The target is a cytoplasmic protein from Actinomycetota.

Target sequence: MHLQPDEVKKSVTRLKRAHGQLAGVIRMLEEGNECDQAIMQLAAVSKALDKAGYSIIVTGMKKCFAEGEGASSIDEEKLEKLFLSLS

Starting minibinder: NHHERKKLLLKALKELKKIVAFLKYIAFVKLVRKIKRVIEVGEELLKKHPHHRKKIVKMVDKEIDELADEANDVRRDLNDVVDDAEEIVKNN

The two are predicted to dock like this:
């Protein structure tokens, strides 16, 4: 499956926001801010990345149908392995 | 004593996180399977009503979005369970 940039715009926006949040976490650690606050923000970044990955996979399945590839082109085992590798 | 209780809570939190990870995996598998079934129905409708392709694709797209929203709600609730448990451990 090949996705164009405009087809994953929401996921890219989520990733860009997560990237900015991660930069903030790095800055807090470099400046010696409290570790608890930095860890809490890092957890938020992780959840944002998961949501972005979920969105990308859903968009890919929608595109399979829109382009006429159909349900048989969706490899459950491959997506399952991809999800587990992200854990 | 306080140290032993904290150690038991940390062990329980670790086990809870494993259970939540497994439930998130199950929710993902269910979402993929539900989406495949919706696409199968869409394929059948396209065979019966080929002149309505745009309408059928739009309807399937909407159904898939609704399924994804439901799965996202489950994932959020599971994250909340872990967050609540982490707060309990932090405050004890």
């Amino acid at each position: 499956m090949h996705l164009q940039p405009d087809e994953v715009k929401k996921s890219v926006t989520r990733l860009k926001r997560a990237h900015g949040q991660l930069a903030g976490v790095i800055r807090m650690l470099e400046e010696g801010n409290e570790c608890d606050q930095a860890i809490m923000q890092l957890a938020a970044v992780s959840k944002a990345l998961d949501k972005a990955g979920y969105s990308i996979i859903v968009t890919g399945m929608k595109k399979c149908f829109a382009e006429g590839e159909g349900a048989s082109s969706i490899d459950e085992e491959k997506l399952e392995k991809l999800f587990l590798s992200l854990s | 004593n306080h140290h032993e209780r904290k150690k038991l809570l940390l062990k329980a939190l670790k086990e809870l996180k494993k259970i939540v990870a497994f439930l998130k995996y199950i929710a993902f598998v269910k979402l993929v399977r539900k989406i495949k079934r919706v696409i199968e129905v869409g394929e059948e409708l396209l065979k019966k009503h080929p002149h309505h392709r745009k309408k059928i694709v739009k309807m399937v797209d909407k159904e898939i979005d609704e399924l994804a929203d439901e799965a996202n709600d489950v994932r959020r609730d599971l994250n909340d369970v872990v967050d609540d448990a982490e707060e309990i451990v932090k405050n004890n």

No binder here has been made or assayed; the structures and binding effects are all computed predictions.

## Candidate 1: E40D/L46F

According to the structural model, E40D/L46F leaves binding about the same as in the starting design. In the binder's first helix, Glu40 rests against target Ala71, which the shorter Asp40 only grazes. Leu46 lies on target Phe65, whereas Phe46 finds no steady partner. Binder Glu43 also loses its hydrogen bond to the backbone of target Ala71. These contacts appear to contribute little, and the start remains the working design.

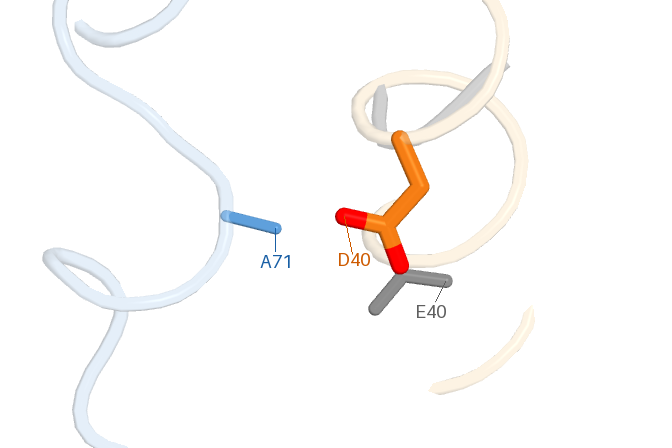
E40D beside target Ala71, with the old side chain in gray, the new one in orange and the target in blue. These views use one predicted model apiece and draw its polar contacts as dashes; the text follows the consensus of the predictions, so the two can differ.

## Candidate 2: A71F

Summary for A71F: a predicted improvement. Binder position 71, in the second helix, contacts target Tyr54 both before and after the change. A phenyl ring offers the tyrosine much more surface than a methyl group, which probably explains the gain, even though binder Phe28 and Leu31 lose touch with Tyr54. A71F enters the working design.

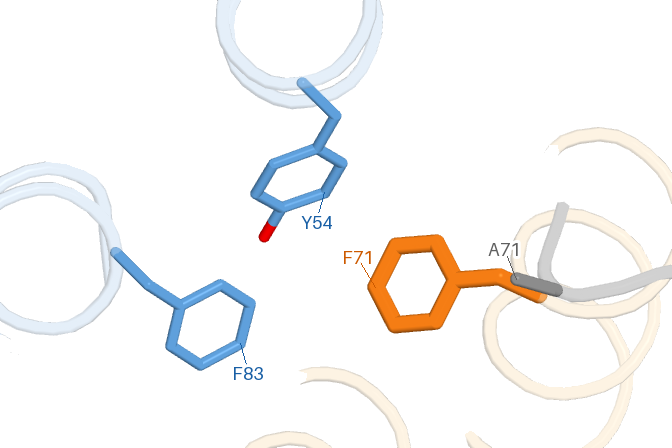
A71F with target Tyr54 and Phe83.

## Candidate 3: I35T

The prediction marks I35T as probably a neutral change. Ile35, in the binder's first helix, sits against target Met61, and the smaller, more polar threonine keeps that contact. The site seems not to need isoleucine's full hydrophobic bulk. The working design keeps Ile35.

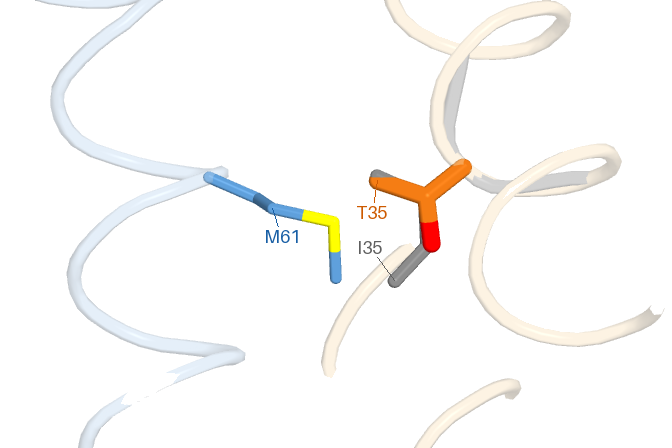
I35T next to target Met61.

## Candidate 4: I39V/G42V

With I39V/G42V, predicted binding suffers badly. In the binder's first helix, Ile39 nestles against target Phe65, Gly70 and Ala71, while Gly42 just brushes Phe65. The changed binder cannot be placed reliably, so its contacts are unknown. Shortening residue 39 may leave a gap, and a branched residue 42 may crowd the target's ring, but the two effects cannot be separated. Neither change is kept.

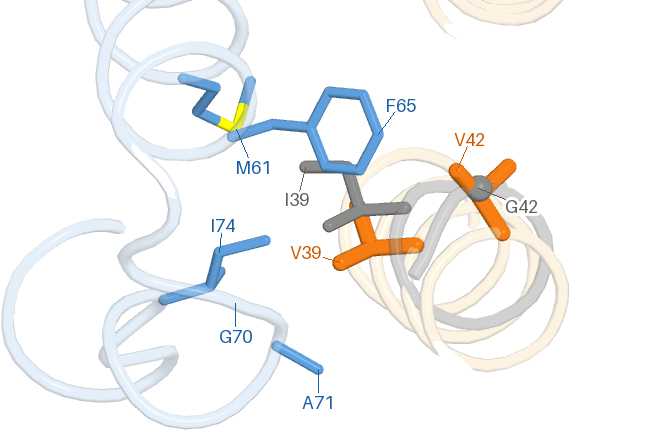
I39V/G42V among target Met61, Phe65, Gly70, Ala71 and Ile74.

## Candidate 5: D65Y/N79E

According to the model, D65Y/N79E greatly decreases binding. Along the binder's second helix, Asp65 forms a salt bridge with target Lys62, and Asn79 lies against target Lys47. No trustworthy arrangement of the new complex emerges. Tyrosine cannot supply the charge for that bridge, which is one plausible cause, though Glu79 may share responsibility. Both changes are dropped.

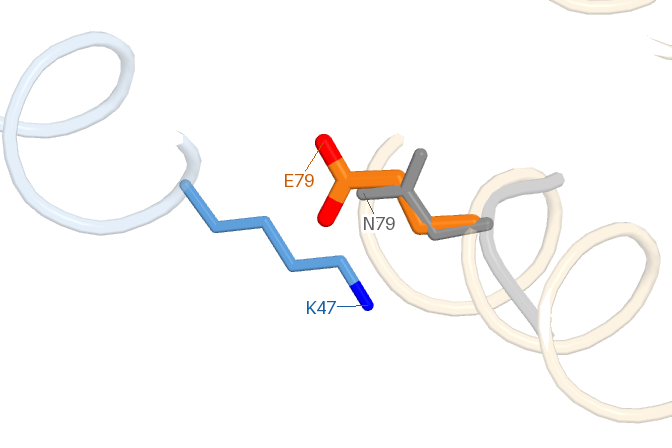
N79E near target Lys47.

## Candidate 6: R75K

In summary, R75K is a predicted setback. Arg75, in the binder's second helix, donates a hydrogen bond to the backbone of target Lys47 and lies along target Lys51 and Tyr54. Lys75 retains only the Tyr54 contact, and binder Asn79 parts from Lys47. Since the charge is conserved, shape probably matters: a slender, flexible lysine may cover this surface less well. Arg75 stays.

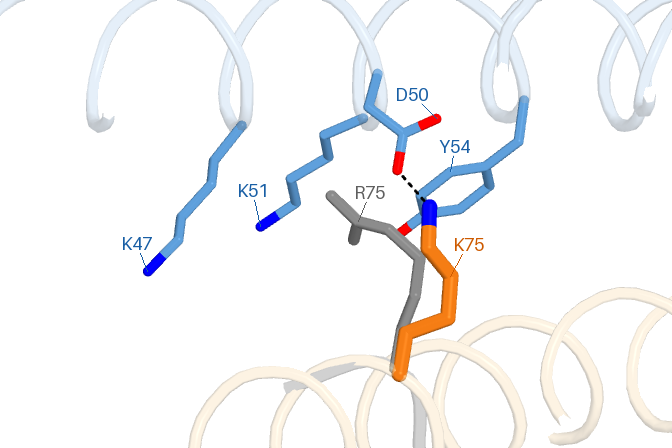
R75K with target Lys47, Asp50, Lys51 and Tyr54.

## Candidate 7: Y25P/F28E

Y25P/F28E is expected to give a far worse binder. In the binder's first helix, Tyr25 hydrogen-bonds to target Glu80 and touches target Phe83 and Leu84, while Phe28 fits against target Ile57, Leu79 and Phe83. The model finds no dependable binding mode afterward. Proline tends to disrupt helices, and glutamate would bring a charge into a hydrophobic patch, so either could be at fault. The pair is set aside.

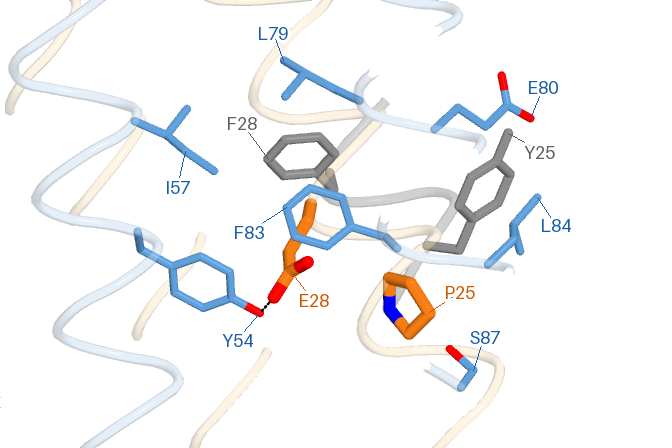
Y25P/F28E with target residues including Ile57, Leu79, Glu80, Phe83 and Leu84.

## Candidate 8: Y25A

As for Y25A, modelled binding is essentially unaffected. Binder Ala25 still reaches target Leu84 but gives up the tyrosine's contacts with target Glu80 and Phe83. Binder Lys24 and Phe71 now meet Phe83, and binder Asn72 hydrogen-bonds to target Tyr54, perhaps compensating, although binder Glu43 leaves target Phe65. Loss of the tyrosine alone is therefore unlikely to explain the previous result. The working design retains Tyr25.

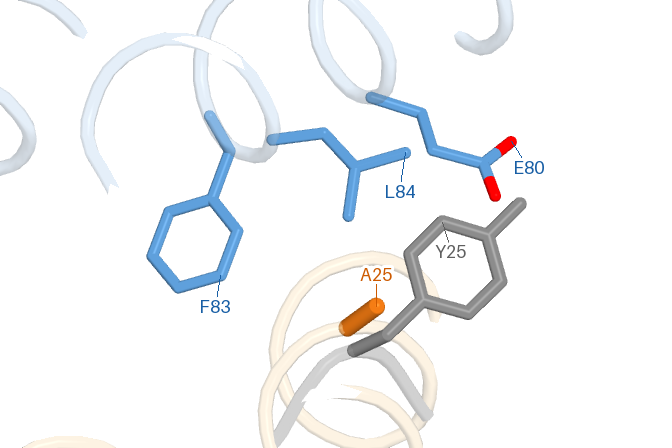
Y25A facing target Glu80, Phe83 and Leu84.

## Candidate 9: D61Q

The structural model indicates that D61Q leaves binding about level. In the binder's second helix, Gln61 stays against target Lys62, replacing the aspartate's salt bridge with a hydrogen bond to that residue's backbone. Among other shifts, binder Phe71 gains target Phe83, while binder Val32 loses target Leu79. The exchanges seem to balance, and Asp61 is retained.

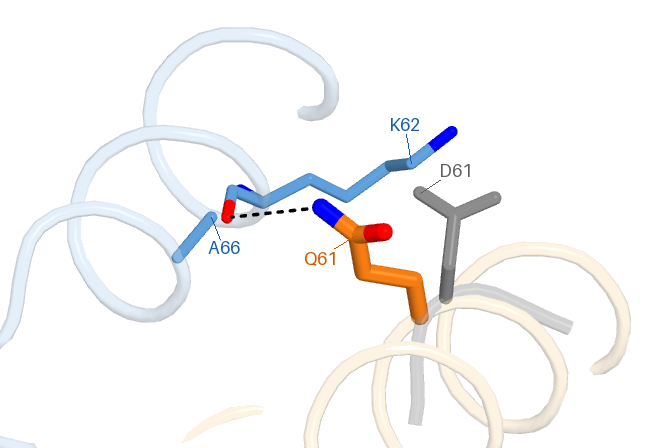
D61Q beside target Lys62 and Ala66.

## Candidate 10: R33W

Summary for R33W: a neutral change in the prediction. Arg33, in the binder's first helix, forms a salt bridge with target Glu76, which tryptophan hardly reaches. Binder Lys36 also loses its hydrogen bond to the backbone of target Ile74, while binder Asn72 picks up target Lys51. The bridge from position 33 looks dispensable, but the change brings no gain and is not kept.

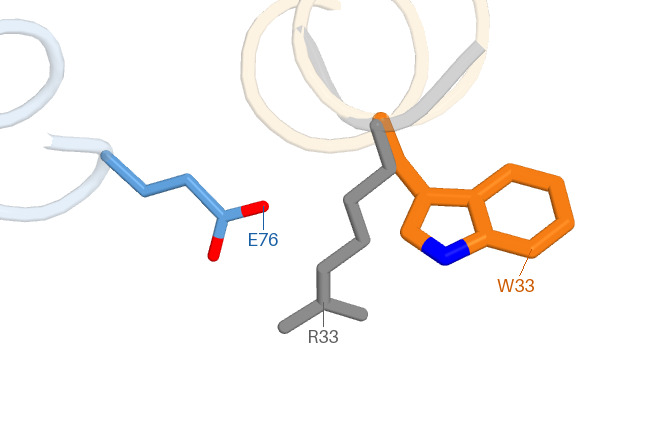
R33W near target Glu76.

## Candidate 11: R75K/D83E

The prediction marks R75K/D83E as a worse binder. In the binder's second helix, Glu83 preserves the salt bridge that Asp83 makes with target Lys47. Lys75 loses the arginine's contacts with target Lys47 and Lys51 and only skims target Tyr54. Because R75K is also unfavorable alone, it is the likelier cause, and the longer acid does not rescue it. Neither change is carried forward.

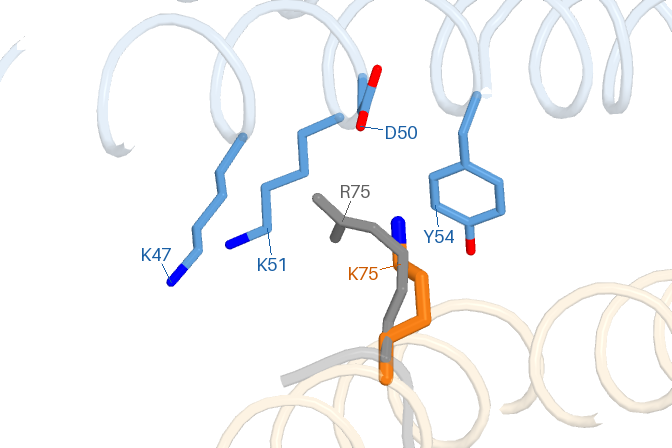
R75K alongside target Lys47, Asp50, Lys51 and Tyr54.

## Candidate 12: I39M/I64E

With I39M/I64E, computed binding falls sharply. Binder Ile39 normally contacts target Phe65, Gly70 and Ala71, and Ile64, in the binder's second helix, leans on target Lys62. The new complex is too uncertain to read contacts from. Methionine may fit poorly where branched isoleucine sits, or a partly buried Glu64 may cost more than the nearby lysine repays. Both isoleucines stay.

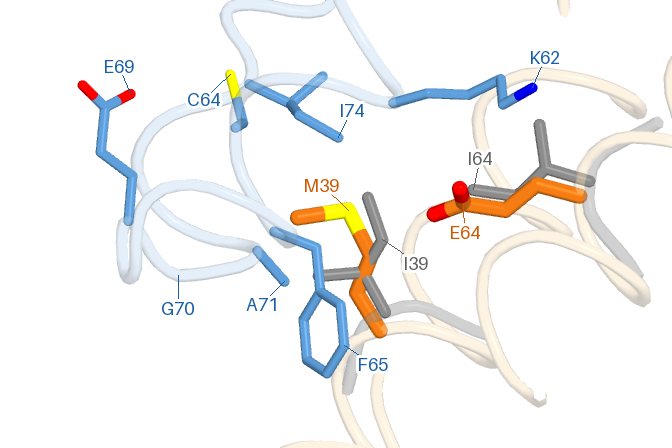
I39M/I64E with target residues including Lys62, Phe65, Gly70 and Ala71.

## Candidate 13: V29M

According to the structural model, V29M increases binding to the target. Both valine and methionine touch target Glu80 from the binder's first helix. Nearby, binder Phe28 regains target Tyr54, and binder Tyr25 loses target Leu84. The longer, flexible methionine may settle better along the glutamate's carbon chain, though the contacts alone do not establish why it helps. V29M joins A71F in the working design.

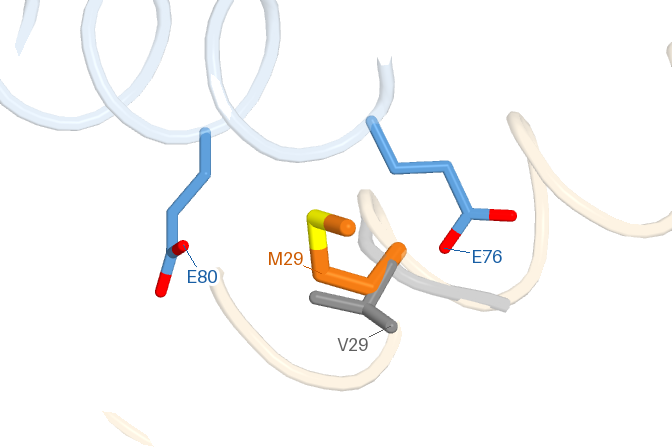
V29M beside target Glu76 and Glu80.

## Candidate 14: F28A/K36L

F28A/K36L amounts to a large predicted setback. In the binder's first helix, Phe28 spans target Tyr54, Ile57, Leu79 and Phe83, of which Ala28 reaches only Phe83. Binder Leu36 keeps the lysine's neighbors and adds target Met61, but it cannot make the salt bridge to target Glu76 or the hydrogen bond to the backbone of target Ile74. Lost hydrophobic packing, lost polar bonds or both could account for the drop. Phe28 and Lys36 remain in the working design.

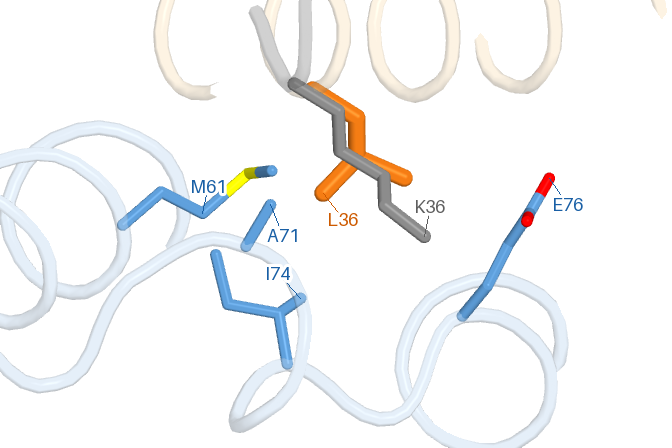
K36L among target Met61, Ala71, Ile74 and Glu76.

## Candidate 15: E43D/R75I

E43D/R75I is expected to give a better binder. In the binder's first helix, Asp43 still touches target Phe65 but lacks the glutamate's contact with target Gly70 and hydrogen bond to the backbone of target Ala71. In the second, Ile75 keeps target Tyr54 and releases target Lys51. Binder Met29 gains target Glu76, while binder Phe28 loses Tyr54.

These shifts, mostly losses, do not explain the gain. A compact hydrophobic isoleucine may suit the tyrosine ring better than arginine or lysine does, but neither change is examined alone. Both enter the working design.

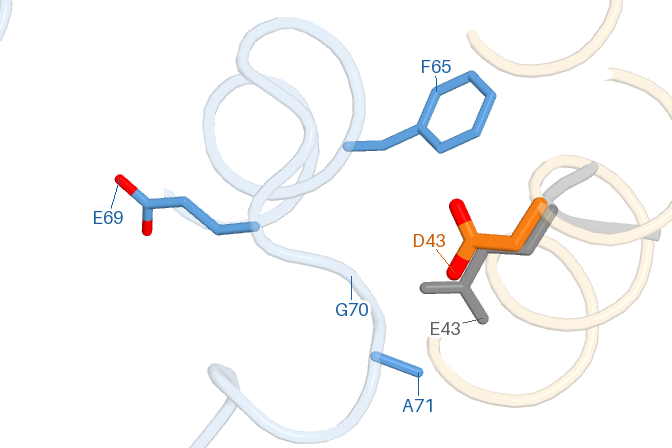
E43D with target Phe65, Glu69, Gly70 and Ala71.

## Candidate 16: I39L

In the case of I39L, predicted binding suffers. Binder Leu39 keeps target Phe65 and Ala71 but trades target Gly70 for Ile74. Its surroundings adjust too: binder Met29, Val32 and Asp43 lose target Glu76, Met61 and Phe65, respectively, despite some new contacts elsewhere. Leucine and isoleucine are the same size, so branching probably matters here, consistent with the poor results for the pairs containing Val39 or Met39. Ile39 stays.

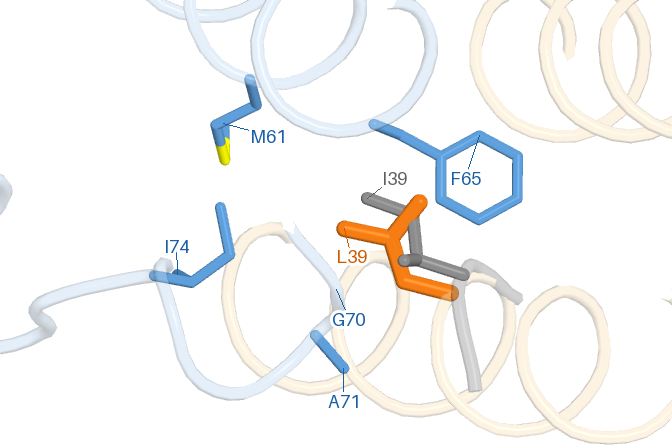
I39L among target Met61, Phe65, Gly70, Ala71 and Ile74.

## Candidate 17: N72E

According to the model, N72E leaves binding much as it is. Asn72, in the binder's second helix, rests on target Lys51, whereas Glu72 forms a salt bridge with target Arg14. Exposed ion pairs often yield little because both charges are already well solvated, which may be the case here. The change is not adopted.

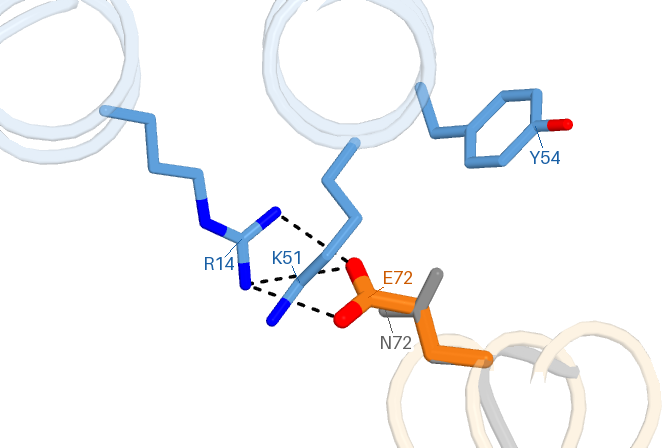
N72E with target Arg14, Lys51 and Tyr54.

## The resulting design

The best design in the series carries V29M/E43D/A71F/R75I. It is predicted to bind far better than the start, and its interface is modelled with confidence.

Final sequence: NHHERKKLLLKALKELKKIVAFLKYIAFMKLVRKIKRVIEVGDELLKKHPHHRKKIVKMVDKEIDELADEFNDVIRDLNDVVDDAEEIVKNN

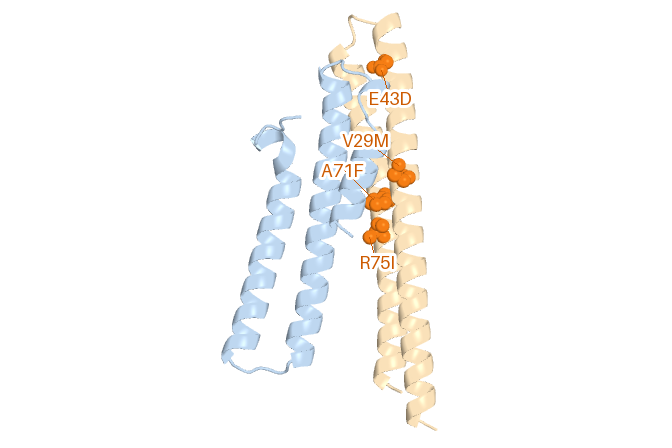
The whole final complex, with the target in pale blue, the binder in pale orange and the side chains that differ from the start as orange spheres.

## What this target wants

The predictions favor well-fitted hydrophobic side chains on two binder helices. Target Tyr54 is better served by phenylalanine than alanine at binder position 71, and methionine outperforms valine at position 29, beside target Glu76 and Glu80. Binder position 39 does best with isoleucine against target Phe65, Gly70 and Ala71. Binder Ile75 and Asp43 are favored as a pair. Binder Phe28, on the target's Ile57, Leu79 and Phe83 patch, and binder Lys36, bonded to target Ile74 and Glu76, are best kept together.

Binder acids at 61, 65 and 83 complement target Lys62 and Lys47, but salt bridges are not uniformly valuable: removing one at binder position 33 or 61, or adding one at 72, has little predicted effect. Binder positions 25 and 35 also tolerate smaller residues.

The predictions argue against leucine at binder position 39 and lysine at 75, conservative as both look. They strongly disfavor I39V/G42V, I39M/I64E, D65Y/N79E, Y25P/F28E and F28A/K36L. Although these pairs do not isolate a cause, they suggest avoiding proline within an interface helix, crowding near target Phe65, and charged or undersized residues at the main hydrophobic contacts.